Substitutions in a nanobody designed against a heme-binding protein

The target was a heme-binding protein from Lactobacillaceae.

Target sequence: MTKYVQNRQDITLVLASQMISYGIKQATANNVQVSISVINMSGKLKAFVQMDDAAPVSVQVAIDKATSAVLLQDDSGVFESFVNDGQPAMMTTPGVLPLRGGVPIRINNSIIGAVGVSGSTSEGDLALSRSIAIYANKLIEDNQ

Starting nanobody, numbered sequentially rather than by an antibody scheme: EVQLVESGGGLVQAGGSLRLSCVASGIDIKNHIMAWYRQPPGNERDWVATIVEDDAYYADSVKGRFTVSRDNAKNTLYLQMNSLEPEDTATYYCWDLAHQIWGQGTLVTVSS

Co-folded model of the target and the binder:
């Protein structure tokens, strides 16, 4: 039978909300003020928070980092490395931001959405986004 | 004064093991997101491993060989490195998110 349609998993609001709450907890414990975004598999905003002292620039950057992770189907930092390592013309790729801190949420080999963090250092944004993604996977695993 | 001080680096043969320590002073590292990075000679600093509360995650190149852990009583972060390869040769740095500080680094050299 020829398949004309396919199913794919997408992140739910329940998971996205718990990811946001966890991210605020971790940012607070680590003395940083950030914006955190969760992007669904359609590349659209599912959930978002701006902590009170997070710089306004962090709002769109957090969204763009997570959006990039969904569009690339990989960490946004992979694209950052590609650009920095000798392909600077790739900065013109539409809809993709070459900055680390966007991390996809994976179930097995499939991506269901992504999280983006902006407002600390490059390393801090990535560490937070990775910790949120790991937390999301623990929630998924514990619910099975 | 807030400080991270790495130690335990040195020369080791391929297949060997080392344990690195990162002692924090002037801060309490409990509940901090902390990480190990490494800078191979002539290259950029690469992420190695991160610890969040009791959980750890690793770069693919070190997964299964390296283990990060934290001893809150000693205010110390550890990196246990097993099955070392020449490609693991680098200066290893400890990092704390909460204060956004780095240690001075400790050199690990793996000979073939």
């Amino acid at each position: 039978m020829t398949k004309y349609v396919q199913n794919r998993q997408d992140i739910t609001l329940v998971l996205a909300s718990q990811m946001i709450s966890y991210g605020i907890k971790q940012a607070t414990a680590n003395n940083v003020q950030v914006s955190i975004s969760v992007i669904n598999m359609s590349g659209k905003l599912k959930a978002f928070v701006q902590m009170d002292d997070a710089a306004p620039v962090s709002v769109q950057v957090a969204i763009d980092k997570a959006t990039s992770a969904v569009l690339l189907q990989d960490d946004s930092g992979v694209f950052e490395s590609f650009v920095n390592d000798g392909q600077p013309a790739m900065m013109t790729t539409p809809g993709v931001l070459p900055l680390r801190g966007g991390v996809p949420i994976r179930i097995n080999n499939s991506i269901i959405g992504a999280v983006g963090v902006s407002g600390s250092t490059s390393e801090g944004d990535l560490a937070l986004s990775r910790s949120i993604a790991i937390y999301a996977n623990k929630l998924i695993e514990d619910n099975q | 004064e807030v400080q991270l001080v790495e130690s335990g680096g040195g020369l080791v043969q391929a297949g060997g093991s080392l344990r690195l320590s990162c002692v924090a002073s002037g801060i309490d590292i409990k509940n901090h997101i902390m990480a190990w990075y490494r800078q191979p000679p002539g290259n950029e600093r690469d992420w190695v491993a991160t610890i969040v509360e009791d959980d750890a995650y690793y770069a693919d190149s070190v997964k299964g060989r390296f283990t990060v852990s934290r001893d809150n009583a000693k205010n110390t972060l550890y990196l246990q490195m097993n099955s070392l390869e020449p490609e693991d040769t680098a200066t290893y740095y400890c990092w704390d998110l909460a204060h956004q500080i780095w240690g001075q680094g400790t050199l690990v050299t793996v000979s073939s």

All structures and effects on binding described here came from computational prediction, and none was measured in a laboratory.

The first step made the substitution p.Ile33Asn in the nanobody's CDR1, and the modelled interface deteriorated sharply. Ile33 had rested against target Asn30 and Leu128. Asparagine kept the backbone hydrogen bond to Asn30 and added a hydrogen bond to target Ser131, but gave up the packing. In this setting, the polar contact apparently could not replace the nonpolar one. The starting design remained the running best.

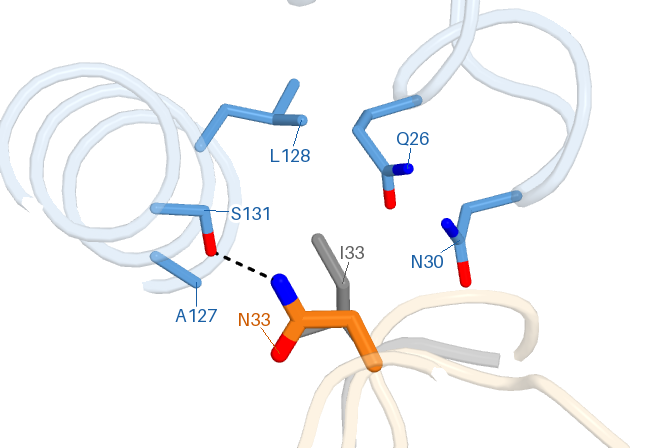
The p.Ile33Asn site, with the old side chain in gray, the new one in orange, and target residues including Asn30, Leu128 and Ser131 in blue. The close-ups each come from a single predicted structure, whose polar contacts are dashed; some don't hold up in repeat predictions, and the text doesn't count them.

The next step paired p.Glu53Leu with p.Asp55Gly in CDR2 and came out ahead in the prediction. Glu53 had formed a salt bridge with target Lys25 and a hydrogen bond with Gln26, whereas leucine lay against target Tyr22 and Gln26. Glycine surrendered the salt bridge from Asp55 to target Lys138 and only grazed Ile134. The binder's neighboring Asp54 took over that bridge and gained a hydrogen bond to Tyr22. Neither substitution could be credited alone, and both entered the running best.

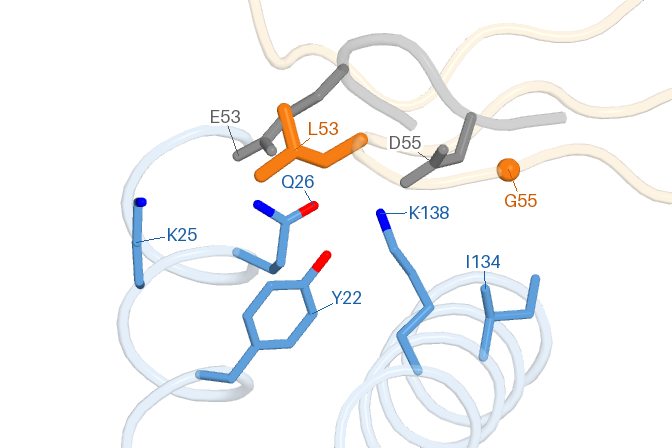
The p.Glu53Leu and p.Asp55Gly sites with target Tyr22, Lys25, Gln26, Ile134 and Lys138.

Between those two positions, p.Asp54Glu left the prediction essentially unchanged. The longer acid still touched target Tyr22 and Lys138, but without the hydrogen bond and salt bridge that aspartate had made. Packing against the tyrosine may have offset those losses. The running best kept Asp54.

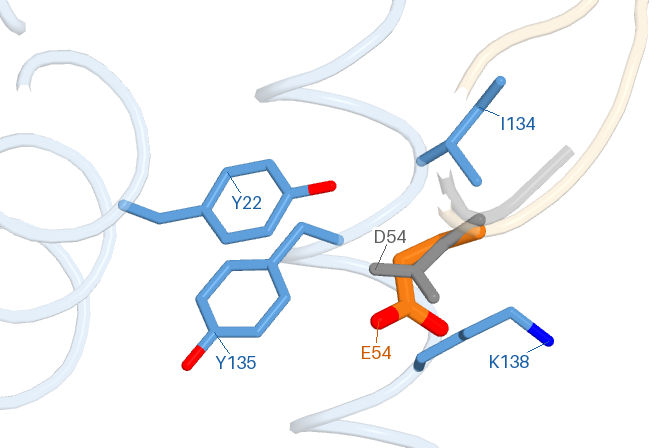
The p.Asp54Glu site with target Tyr22, Ile134, Tyr135 and Lys138.

Combining p.Ile33Asn with p.Leu97Phe in CDR3 produced a large predicted loss. In the running best, Ile33 had covered target Asn30, Ala127 and Leu128, while Leu97 had met Asn30 and Gly124. The variant could not be placed reliably on the target, so its contacts were unknown. Changing both aliphatic side chains over this patch may have spoiled the fit, and the pair was dropped.

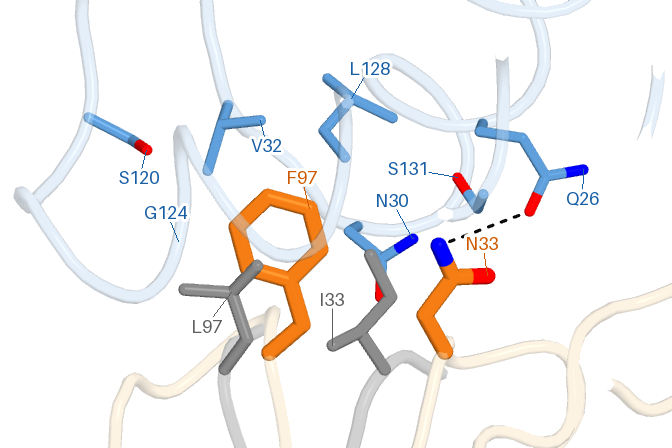
The p.Leu97Phe and p.Ile33Asn sites with target residues including Asn30, Gly124 and Leu128.

Then p.Ile33Asn came with p.Tyr57Asp in CDR2 and p.Ala98Lys in CDR3, and the modelled interface improved. Tyr57 had simply leaned on target Arg130, whereas aspartate formed a salt bridge with that positive side chain and also touched Ile134. Lys98 exchanged alanine's contact with target Asn30 for a hydrogen bond to the backbone of Ala29. Asn33 sat against target Ala127 and hydrogen-bonded to its backbone.

The whole nanobody also shifted. Its framework Tyr37 met target Glu123, and its Trp47 met Leu126 and Arg130. Meanwhile, binder Leu53 left Gln26, and Asp54 lost its hydrogen bond to Tyr22 and its salt bridge to Lys138. The new pose may have explained why Asn33 was now tolerated, although the individual contributions could not be separated. All three substitutions were carried forward.

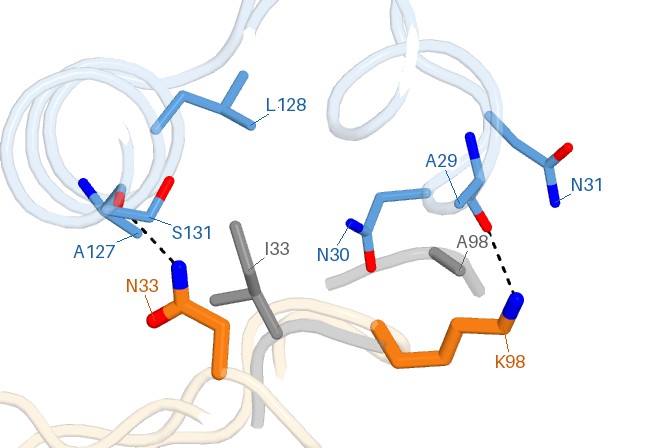
The p.Ile33Asn and p.Ala98Lys sites with target residues including Ala29, Asn30 and Ala127.

Back in CDR2, p.Gly55Leu was computed to be unfavorable. Glycine had hardly reached target Ile134, while leucine made contact with both Ile134 and Lys138. Those added contacts did not explain the loss. One possibility was that the loop benefited from glycine's small size or backbone freedom. Gly55 stayed.

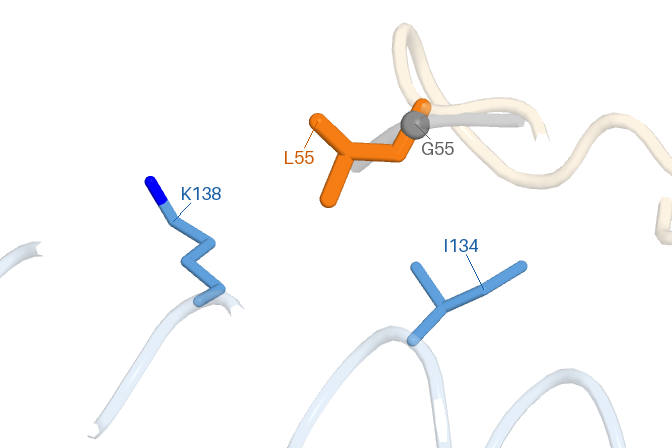
The p.Gly55Leu site with target Ile134 and Lys138.

In CDR3, p.Lys98Met was predicted to destabilize the complex severely. Lysine had hydrogen-bonded to the backbone of target Ala29, and no dependable binding arrangement emerged with methionine. Methionine offered a similarly long, flexible chain without the charged amino group, which suggested that lysine's tip mattered. The running best retained Lys98.

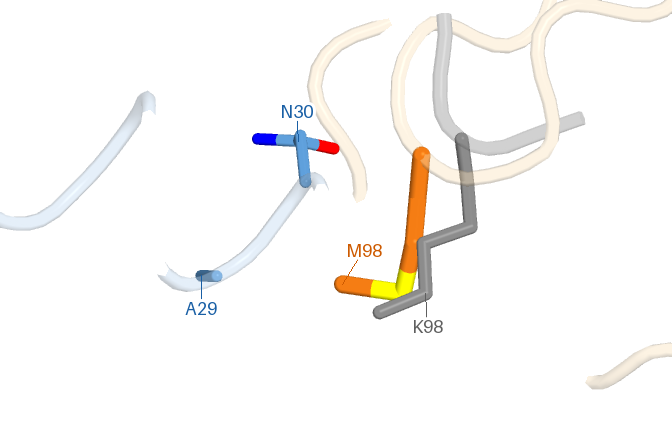
The p.Lys98Met site with target Ala29 and Asn30.

The following step applied p.Asp54Glu to the current running best and yielded a predicted gain. Since the pose had shifted, Asp54 had merely touched target Lys138. Glutamate, longer by a methylene group, kept that contact and also reached target Tyr22, lying against it and forming a hydrogen bond. Earlier, the same substitution had cost existing polar contacts, whereas here it restored one, which probably accounted for the different outcome. Glu54 joined the running best.

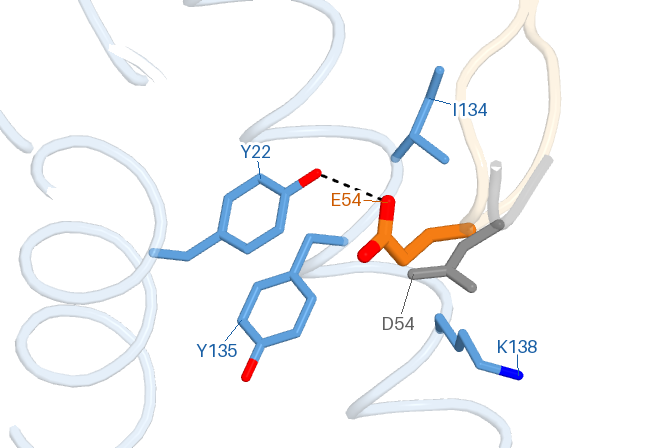
The p.Asp54Glu substitution beside target Tyr22, Ile134, Tyr135 and Lys138.

With p.Trp95Arg in CDR3, the design came out far behind in the prediction. The tryptophan had spread across target Glu123, Gly124 and Ala127, a helical stretch where small residues left room for a broad ring. Arginine might have seemed a natural partner for Glu123, but the variant's position on the target was too uncertain to assign contacts. Loss of the ring was a likely cause, and Trp95 was kept.

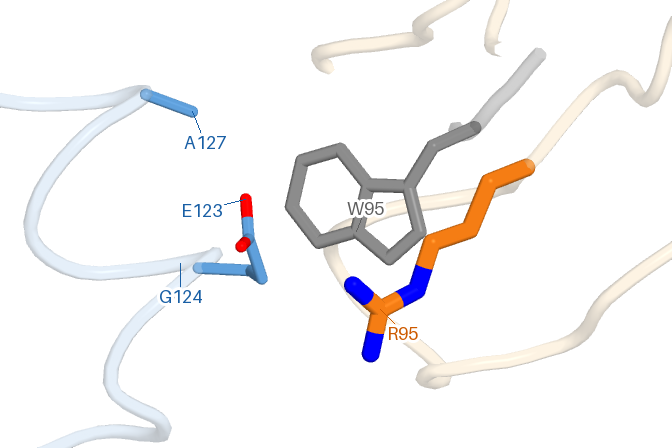
The p.Trp95Arg site with target Glu123, Gly124 and Ala127.

Next came p.Lys98Asn, and the modelled interface deteriorated. Asparagine made a hydrogen bond to target Asn30 in place of lysine's bond to the Ala29 backbone. A nearby hydrogen bond was apparently no substitute for lysine's reach or charge, so the running best did not change.

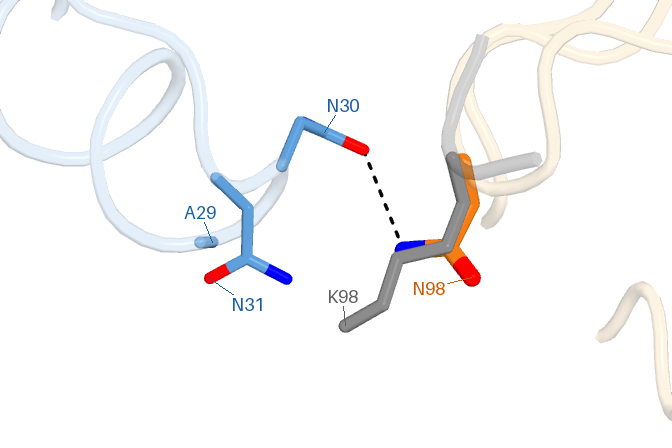
The p.Lys98Asn site with target Ala29, Asn30 and Asn31.

A step combining p.Val52Ala and p.Asp57Glu in CDR2 with p.Lys98Thr in CDR3 was computed to be strongly unfavorable. Alanine kept valine's contact with target Ser131 but lost Ile134. Glu57 touched Ile134 without bridging to target Arg130, and Thr98 hydrogen-bonded to target Asn30 instead of Ala29. The nanobody moved as well, so that its Tyr37 gained a hydrogen bond to Glu123 while its Glu44 lost hold of target Asn84. The damage could not be assigned to a single substitution, and none was retained.

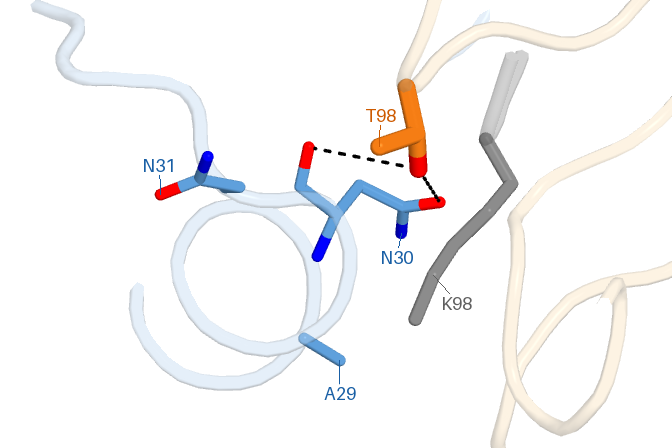
The p.Lys98Thr site with target Ala29, Asn30 and Asn31.

Together, p.Gly55Phe, p.Asp57Val and p.Leu97Gln brought a large predicted loss. No trustworthy pose was found, leaving only the old contacts to interpret. Phenylalanine added bulk where glycine had sat near target Ile134, and valine removed the charge that had paired with Arg130. Glutamine put a polar amide where leucine had nestled against target Asn30, Ala127 and Leu128. Any of these could have contributed, and all were discarded.

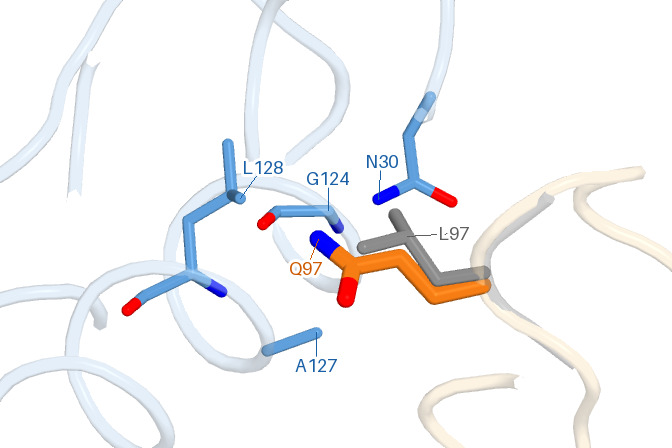
The p.Leu97Gln site, with the variant laid onto the earlier design's pose, beside target Asn30, Gly124, Ala127 and Leu128.

The substitution p.Trp95Phe was predicted to destabilize the complex greatly. Phenylalanine only brushed target Glu123 and Ala127 and no longer met Gly124, all of which tryptophan had covered. Taken with the arginine result, this suggested that the site called for the full breadth of the indole ring, and that aromatic character alone was insufficient. Trp95 remained.

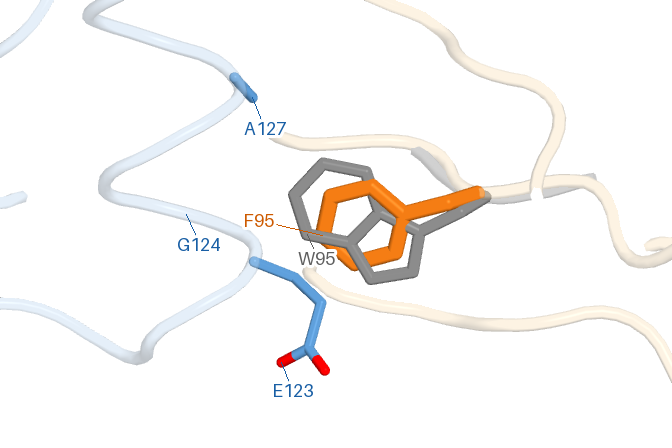
The p.Trp95Phe site with target Glu123, Gly124 and Ala127.

On its own, p.Asp57Glu came out far behind in the prediction. Glutamate preserved the charge and the contact with target Ile134, yet lost both the packing and the salt bridge with Arg130. The extra methylene presumably carried the carboxylate out of position. This substitution could therefore have accounted for much of the loss in the earlier combination that included it. The running best kept Asp57.

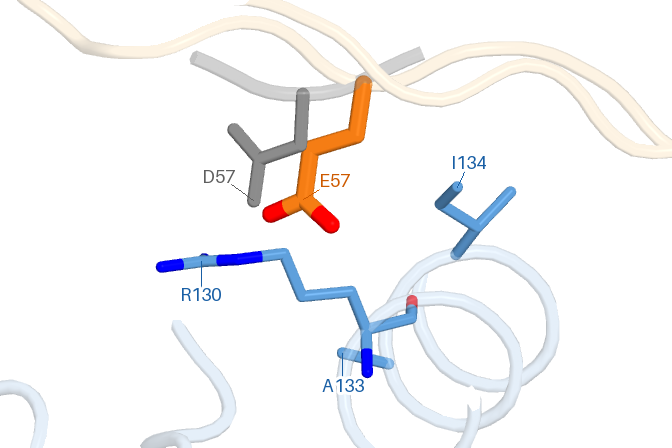
The p.Asp57Glu site with target Arg130, Ala133 and Ile134.

With p.Gly55Val, the modelled interface deteriorated sharply. Valine settled against target Ile134, and binder Leu53 picked up Tyr135. Elsewhere, however, binder Thr50 lost its contact with target Arg130, and Glu44 lost its hydrogen bond to Asn84. As with leucine, more local contact did not help, perhaps because a larger, less flexible residue disturbed how CDR2 sat. Glycine was retained.

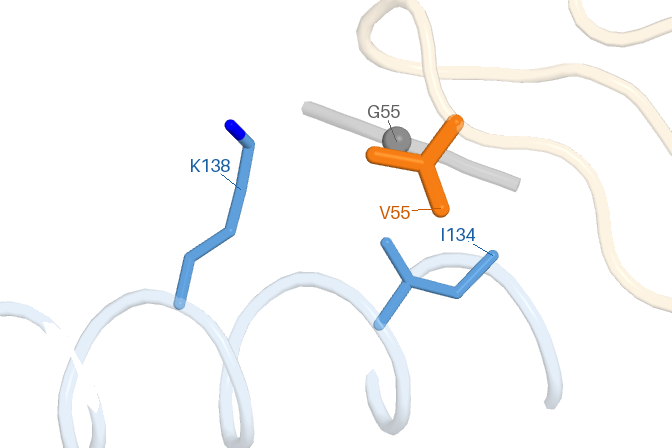
The p.Gly55Val site with target Ile134 and Lys138.

The best design overall carried p.Ile33Asn, p.Glu53Leu, p.Asp54Glu, p.Asp55Gly, p.Tyr57Asp and p.Ala98Lys. It came out far ahead of the starting nanobody in the prediction, and its interface was modelled with confidence.

Final sequence: EVQLVESGGGLVQAGGSLRLSCVASGIDIKNHNMAWYRQPPGNERDWVATIVLEGADYADSVKGRFTVSRDNAKNTLYLQMNSLEPEDTATYYCWDLKHQIWGQGTLVTVSS

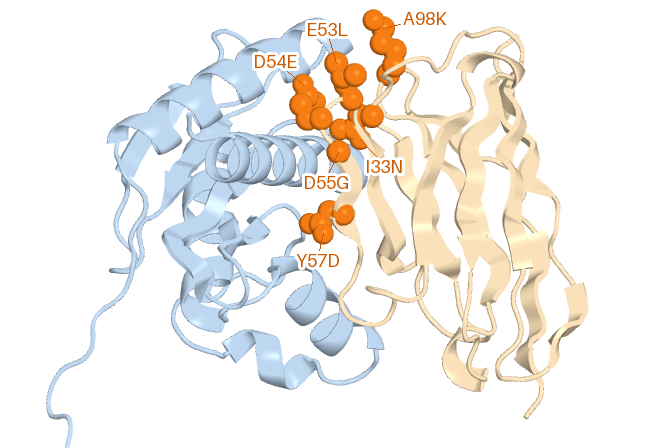
The whole final complex, with the target in pale blue, the binder in pale orange, and side chains that differ from the start as orange spheres.

Against this target, the predictions favored broad packing over its helical surface, flanked by polar side chains of well-matched length. In CDR3, that meant tryptophan at 95 over target Glu123, Gly124 and Ala127, and lysine at 98 reaching the Ala29 backbone. In CDR2, it meant a short acid at 57 for target Arg130, glycine at 55 and, in the final pose, a longer acid at 54 for Tyr22. Binder Val52 and Leu97 supplied aliphatic packing, although neither was changed alone. Framework Trp47 and Trp102 added further packing, and Glu44 hydrogen-bonded to target Ser81 and Asn84 despite nearby acids, but these positions were never varied.

The predictions disfavored shrinking or charging the side chain at 95, lengthening the acid at 57, replacing Lys98 with a neutral residue, and adding hydrophobic bulk at 55. Asparagine at 33 was accepted only alongside Asp57 and Lys98, in the shifted pose. Like Glu54, it had to be judged together with the rest of the modelled interface.